# A minibinder against a DUF721 domain-containing protein

A tryptophan, set among the helices of the target's binding site, meets a cluster of small nonpolar side chains from a 73-residue minibinder. The target is a DUF721 domain-containing protein from an Actinomycetes bacterium, possibly just one domain of it. All structures and binding changes here are computed, not measured at the bench.

Target sequence: MGRDGLPPADARPSSRTSARTDRAEPVGSVLGELVRTRPWSEGMALGRLGRAWIEVVGERLAAECQPVRIQGSLLIVRASSAAWAAQVRFLAAEVARNANRLLRKEAIETVKVVVEVPR

Starting binder: SEEEFEKLKEKLKKFLLKQLQEKAKGNPKAMKKGRKLLKKTYKQMENAEDIEELVNFAGGFAYDLEEIVKENQ

Structure prediction before any mutation:
């Protein structure tokens, strides 16, 4: 056992029987569709914001919060404390404008802030 | 189902590794930074609660890897 893909007349996942591929999901086909999806593009945009976060919120806030998710037009930010969360919320319109400038499109309309539990 | 979710997670992890190997090929600095990024991304994916989060993390990895390669050419 332990070899993969081999044979007994059992459940070997062998390439020679790939004409009978009804058990296996084609990796390329599934992944090809995923990279065209909204969640993938949202992830790339989040990566963009994260890499340039100082440009979005300034050096002071960037030390105390991070962007954690883009969901539709919503940017979710996690702050290290309630005080820092309040600061981000106070500046939410500026954060959205700066994020959209960086993304070069009107992607973000709303900023939601959650507070991280101390580690 | 939970089994389908875990299977997708593993397939996506393998895909990200292949992307790293292909895009950072011949570039030791990018490979080193990319492996560090991949390790971080795998941890995020282990905590993902749904497919959307998995795909979010993978997209973020793809973006960051492209930037790492550009920065170290």

The tryptophan is the target's Trp40, which forms a nonpolar surface with Leu31, Leu34, Pro39 and Met44. The target's Arg48, Arg51 and Arg69 add positive charge. The binder engages mostly through its third helix. Each trial makes its swaps in the working design, the best so far.

## Trial 1: Gly60Val

Once Gly60Val is introduced, the binder becomes a tighter one in the prediction. The glycine, in helix 3, offers only a backbone hydrogen bond to the target's Gly43. Valine keeps that bond and also rests against Gly43 and Leu46, probably filling the room that facing glycines leave empty. Val60 joins the working design.

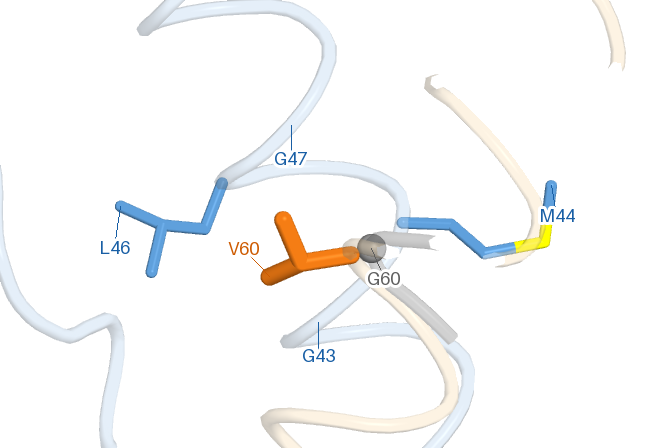
Gly60Val by the target's Gly43 and Leu46, with the old residue gray, the new side chain orange and target residues blue. Throughout, dashed lines are the polar contacts of just the one model drawn; only those that persist from model to model count as bonds in the text.

## Trial 2: Ala58Gln

Change: Ala58Gln. Predicted effect on the binder's hold: much looser. The alanine, in helix 3, lies against the target's Trp40, and with glutamine the binder finds no reliable placement. A long polar side chain probably suits this ring poorly. Ala58 stays.

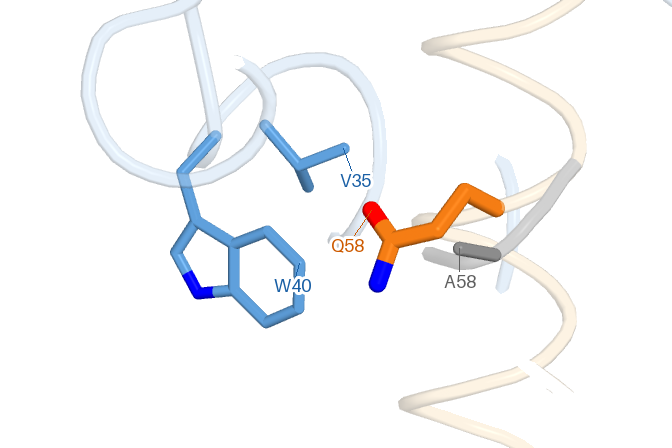
Ala58Gln with the target's Val35 and Trp40.

## Trial 3: Val55Tyr

Val55Tyr on the target: probable impairment of predicted binding. The valine, in helix 3, nestles among the target's Leu34, Pro39 and Trp40. Tyrosine keeps Leu34 and Pro39, reaches Ala9 and Thr37, and touches Pro7 while hydrogen bonding to its backbone. The binder shifts, bringing its Leu8 against Pro7 too. But position 55 loses Trp40, which the new contacts apparently cannot make up for. Val55 stays.

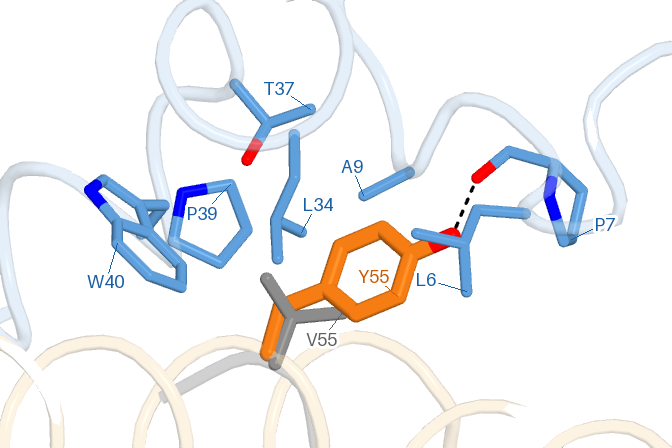
Val55Tyr near the target's Pro7, Leu34, Pro39 and Trp40, with the old binder laid onto the new pose.

## Trial 4: Gly59Asn

What is modeled in this case is Gly59Asn, and it appears to impair binding severely. The glycine, in helix 3, just grazes the target's Trp40, Gly43 and Met44. With asparagine, no dependable complex emerges. Having no side chain may be what lets the helix come this close. Gly59 stays.

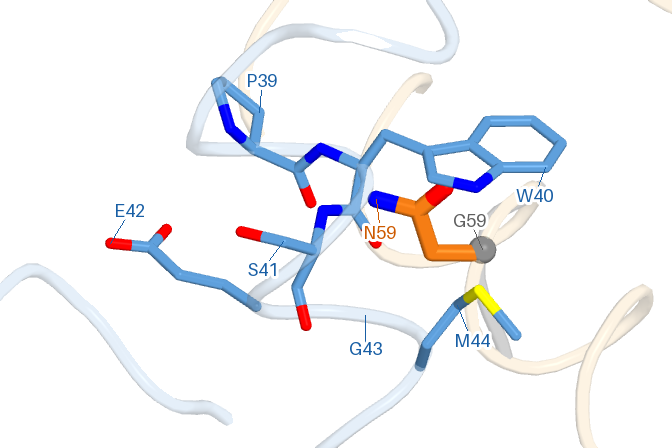
Gly59Asn laid onto the earlier pose, by the target's Trp40, Gly43 and Met44.

## Trial 5: Asp50Ile

Once Asp50Ile is introduced, the binder is predicted to become much weaker. Neither residue touches the target consistently from this loop, so contacts do not explain the loss. Aspartate often caps the start of a helix, and might do so for helix 3. Asp50 stays.

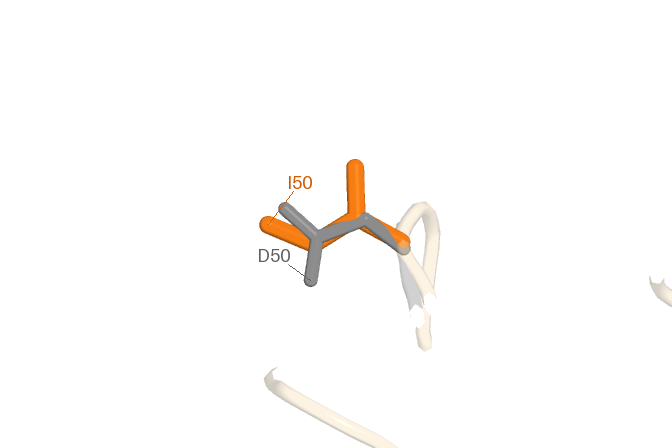
Asp50Ile, with the old binder laid onto the new pose and no target residue near enough to draw.

## Trial 6: Glu52Phe

Change: Glu52Phe. Computed effect on the hold: far looser. The glutamate, early in helix 3, touches the target's Pro39 and forms a salt bridge with Arg69, despite the like charge of Glu42 nearby. Phenylalanine keeps only Pro39, while the binder's Leu12 gains the target's Leu31. The salt bridge seems to outweigh any relief from repulsion. Glu52 stays.

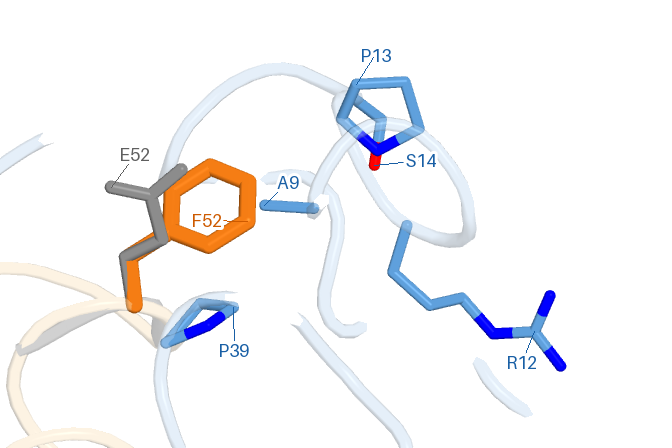
Glu52Phe near the target's Arg12, Pro13 and Pro39, with the old binder laid onto the new pose.

## Trial 7: Val55Phe

Val55Phe on the target: probable large impairment, by prediction. Phenylalanine keeps the target's Leu34 and Pro39 and adds Leu31 but, like tyrosine, loses Trp40. Elsewhere the binder's Leu16 meets Trp40 and its Val60 meets Gly47, without rescuing the design. An aromatic ring seems too bulky to sit where valine does. Val55 stays.

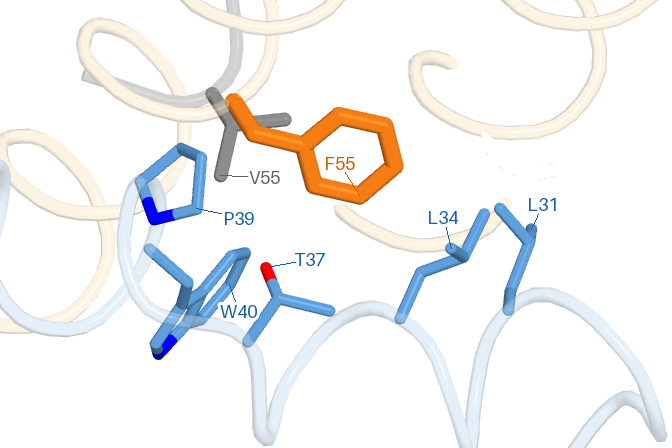
Val55Phe among the target's Leu31, Leu34, Pro39 and Trp40.

## Trial 8: Gly59Lys

Here the modeled swap is Gly59Lys, and it appears to weaken binding greatly. Glycine's light touch on the target's Trp40, Gly43 and Met44 gives way to a complex too uncertain to interpret. Lysine and asparagine differ in charge and length, so simple crowding is the likely shared cause. Gly59 stays.

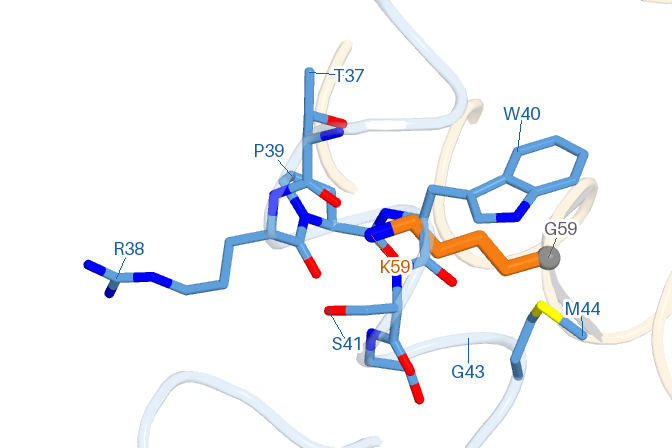
Gly59Lys laid onto the earlier pose, by the target's Trp40, Gly43 and Met44.

## Trial 9: Glu52Ser, Ala58Ser, Glu67Asp and Glu71Asp

Once Glu52Ser, Ala58Ser, Glu67Asp and Glu71Asp are introduced, the modeled binder becomes far weaker. It has no trustworthy position on the target. Ser52 gives up the charge that pairs with the target's Arg69, and Ser58 brings a hydroxyl to the spot facing Trp40. The aspartates shorten Glu67, which leans on the target's Arg51, and Glu71, which forms a salt bridge with it. No single swap can be blamed, and none is kept.

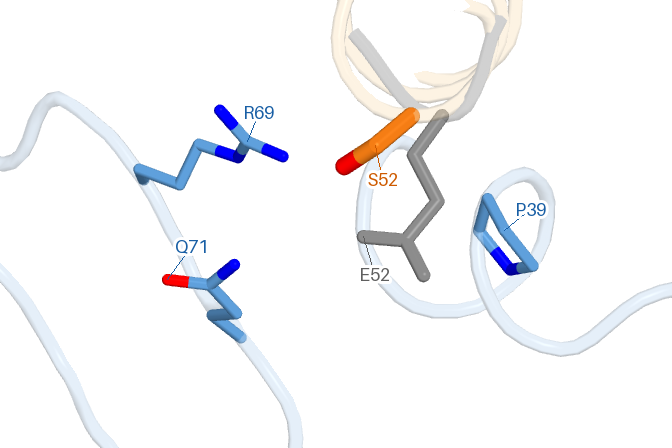
Glu52Ser laid onto the earlier pose, with the target's Pro39, Arg69 and Gln71.

## Trial 10: Val55Ile

Change: Val55Ile. Expected effect on the hold: tighter. Isoleucine retains valine's partners on the target: Leu34, Pro39 and Trp40. With the same branching and one more carbon, it probably fills the space more snugly, without giving up Trp40 as the aromatic rings do. Ile55 joins Val60 in the working design.

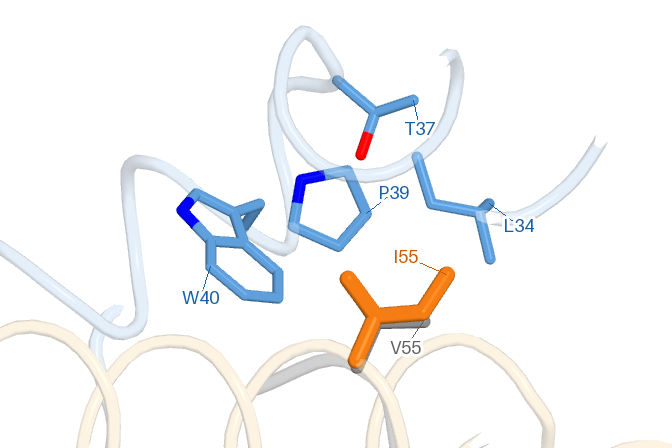
Val55Ile among the target's Leu34, Thr37, Pro39 and Trp40.

## Trial 11: Gly59Lys alongside Ile55

Gly59Lys on the target, now with Ile55 in the binder: probable severe impairment of modeled binding. Glycine still skims the target's Trp40, Gly43 and Met44, and lysine again leaves the placement unresolved. Ile55 apparently makes no extra room here. Gly59 stays.

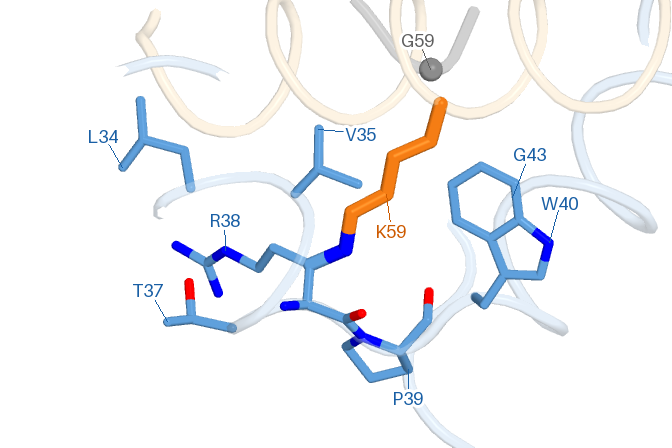
Gly59Lys with the target's Pro39, Trp40 and Gly43.

## Trial 12: Glu22Lys

This trial models Glu22Lys, and it appears to leave binding about the same. Neither side chain makes lasting contact with the target from this spot in helix 1, which probably explains why reversing the charge matters so little. Glu22 stays.

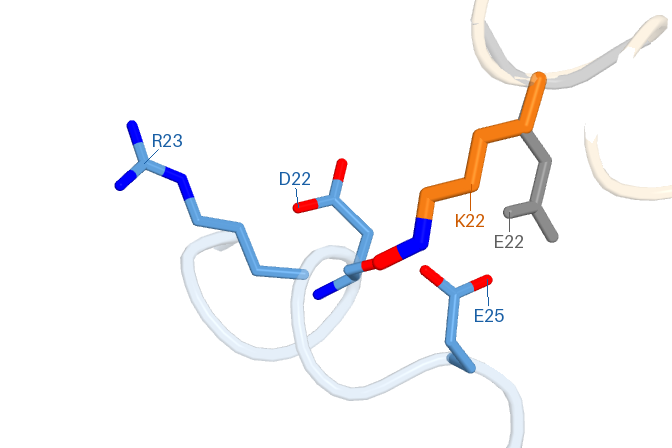
Glu22Lys near the target's Asp22, Arg23 and Glu25, with the old binder laid onto the new pose.

## Trial 13: Phe15Tyr

Once Phe15Tyr is introduced, the binder becomes weaker in the prediction. From helix 1, the phenylalanine touches the target's Leu31 and Trp40. Tyrosine keeps Leu31 but trades Trp40 for Val35, perhaps because the ring moves to accommodate its hydroxyl in nonpolar surroundings. Phe15 stays.

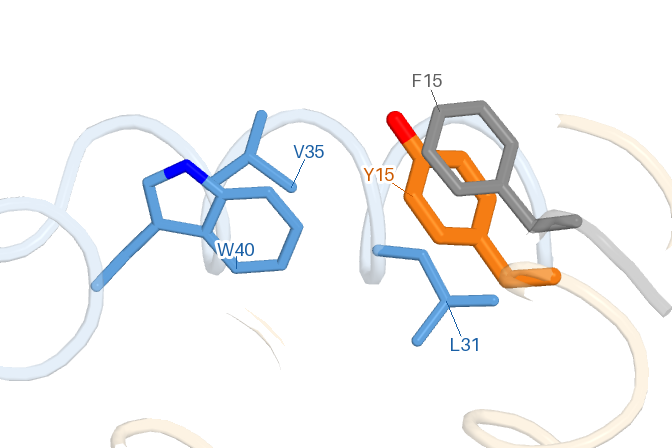
Phe15Tyr with the target's Leu31, Val35 and Trp40.

## Trial 14: Ala62Leu

Change: Ala62Leu. Predicted effect on the hold: much looser. The alanine, in helix 3, sits against the target's Trp40, and leucine yields no credible arrangement of the two chains. Both residues are nonpolar, so size is the likely problem. Ala62 stays.

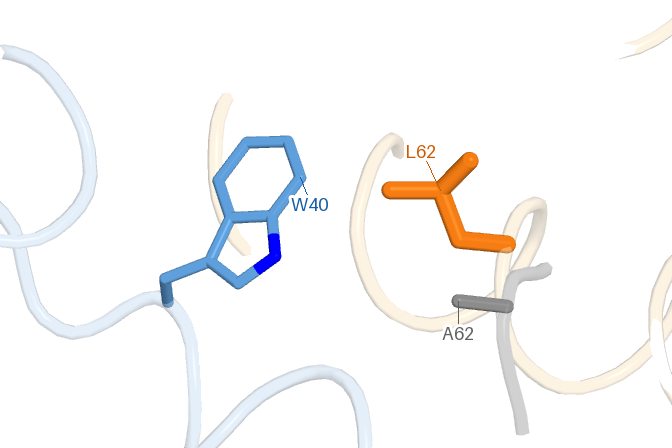
Ala62Leu beside the target's Trp40.

## Trial 15: Tyr63Met

Tyr63Met on the target: probable large impairment of computed binding. The tyrosine, in helix 3, spans the target's Met44, Gly47, Arg48 and Arg51. Methionine keeps the others but loses Arg51. A flat aromatic ring can cover a glycine and lie favorably against arginines, which a thin, flexible chain probably cannot match. Tyr63 stays.

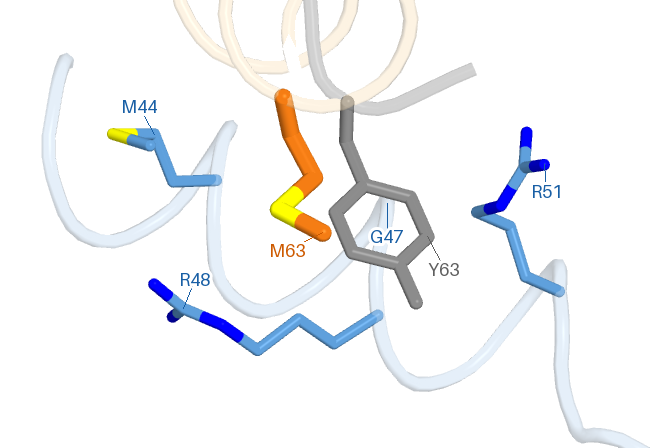
Tyr63Met with the target's Met44, Gly47, Arg48 and Arg51.

## Trial 16: Ile51Ser, Asn56Gln, Asp64Asn and Glu66Phe

What is modeled in this case is Ile51Ser, Asn56Gln, Asp64Asn and Glu66Phe together, all in helix 3, and they appear to enhance binding.

Asn56 hydrogen bonds to the target's Arg69 and the backbone of Pro39. The longer Gln56 bonds instead to Glu42 and the backbone of Ile70, lying against both and against Gly43, Leu46 and Arg69. At position 64, a salt bridge to the target's Arg51 becomes a hydrogen bond. Phe66 only brushes the target's Leu6, where glutamate had no regular partner, and position 51 has none before or after. The binder's Asp50 also gains a salt bridge with Arg69.

Gln56's reach into the target's strand is a plausible contributor, but no swap is tested alone. All four are kept.

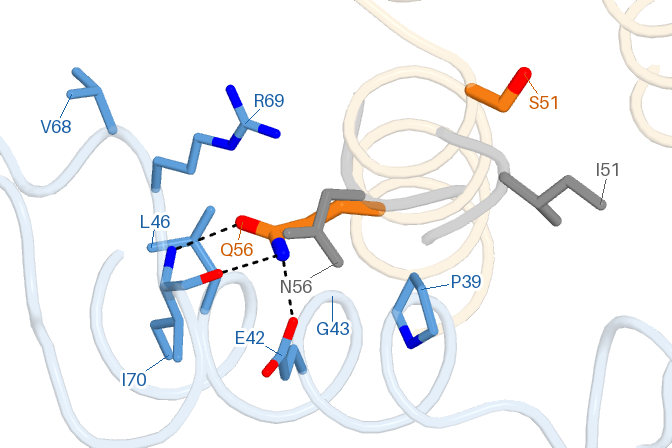
Asn56Gln and Ile51Ser with the target's Glu42, Leu46, Arg69 and Ile70.

## The resulting design

The best design comes from trial 16 and carries Ile51Ser, Val55Ile, Asn56Gln, Gly60Val, Asp64Asn and Glu66Phe. It is predicted to bind far better than the start, with a confidently modeled interface.

Final binder: SEEEFEKLKEKLKKFLLKQLQEKAKGNPKAMKKGRKLLKKTYKQMENAEDSEELIQFAGVFAYNLFEIVKENQ

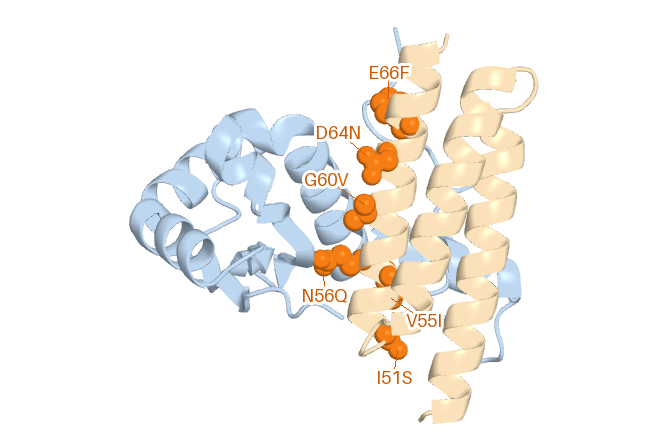
The whole final complex, with the target pale blue, the binder pale orange and side chains that differ from the start as orange spheres.

## What this target wants

Around the target's Trp40, the predictions favor a close nonpolar fit from the binder: phenylalanine at 15, isoleucine at 55, alanine at 58 and 62, and glycine at 59. Further along, they favor valine at 60, against the target's Gly43 and Leu46, and an aromatic ring at 63, over Met44, Gly47, Arg48 and Arg51.

The target's arginines have polar partners in the best model. The binder's Asp50 and Glu53 pair with Arg69, while Asn64 and Glu71 bond to Arg51. Gln56 reaches the target's Glu42 and Ile70, though it and Asn64 are supported only as part of a group.

The predictions disfavor extra bulk at binder positions 58, 59 and 62, aromatic rings at 55, a hydroxyl on the ring at 15, and the nonpolar replacements tried for Asp50 and Glu52. New contacts alone are a poor guide: every swap seen to exchange its Trp40 contact for others lowers predicted binding.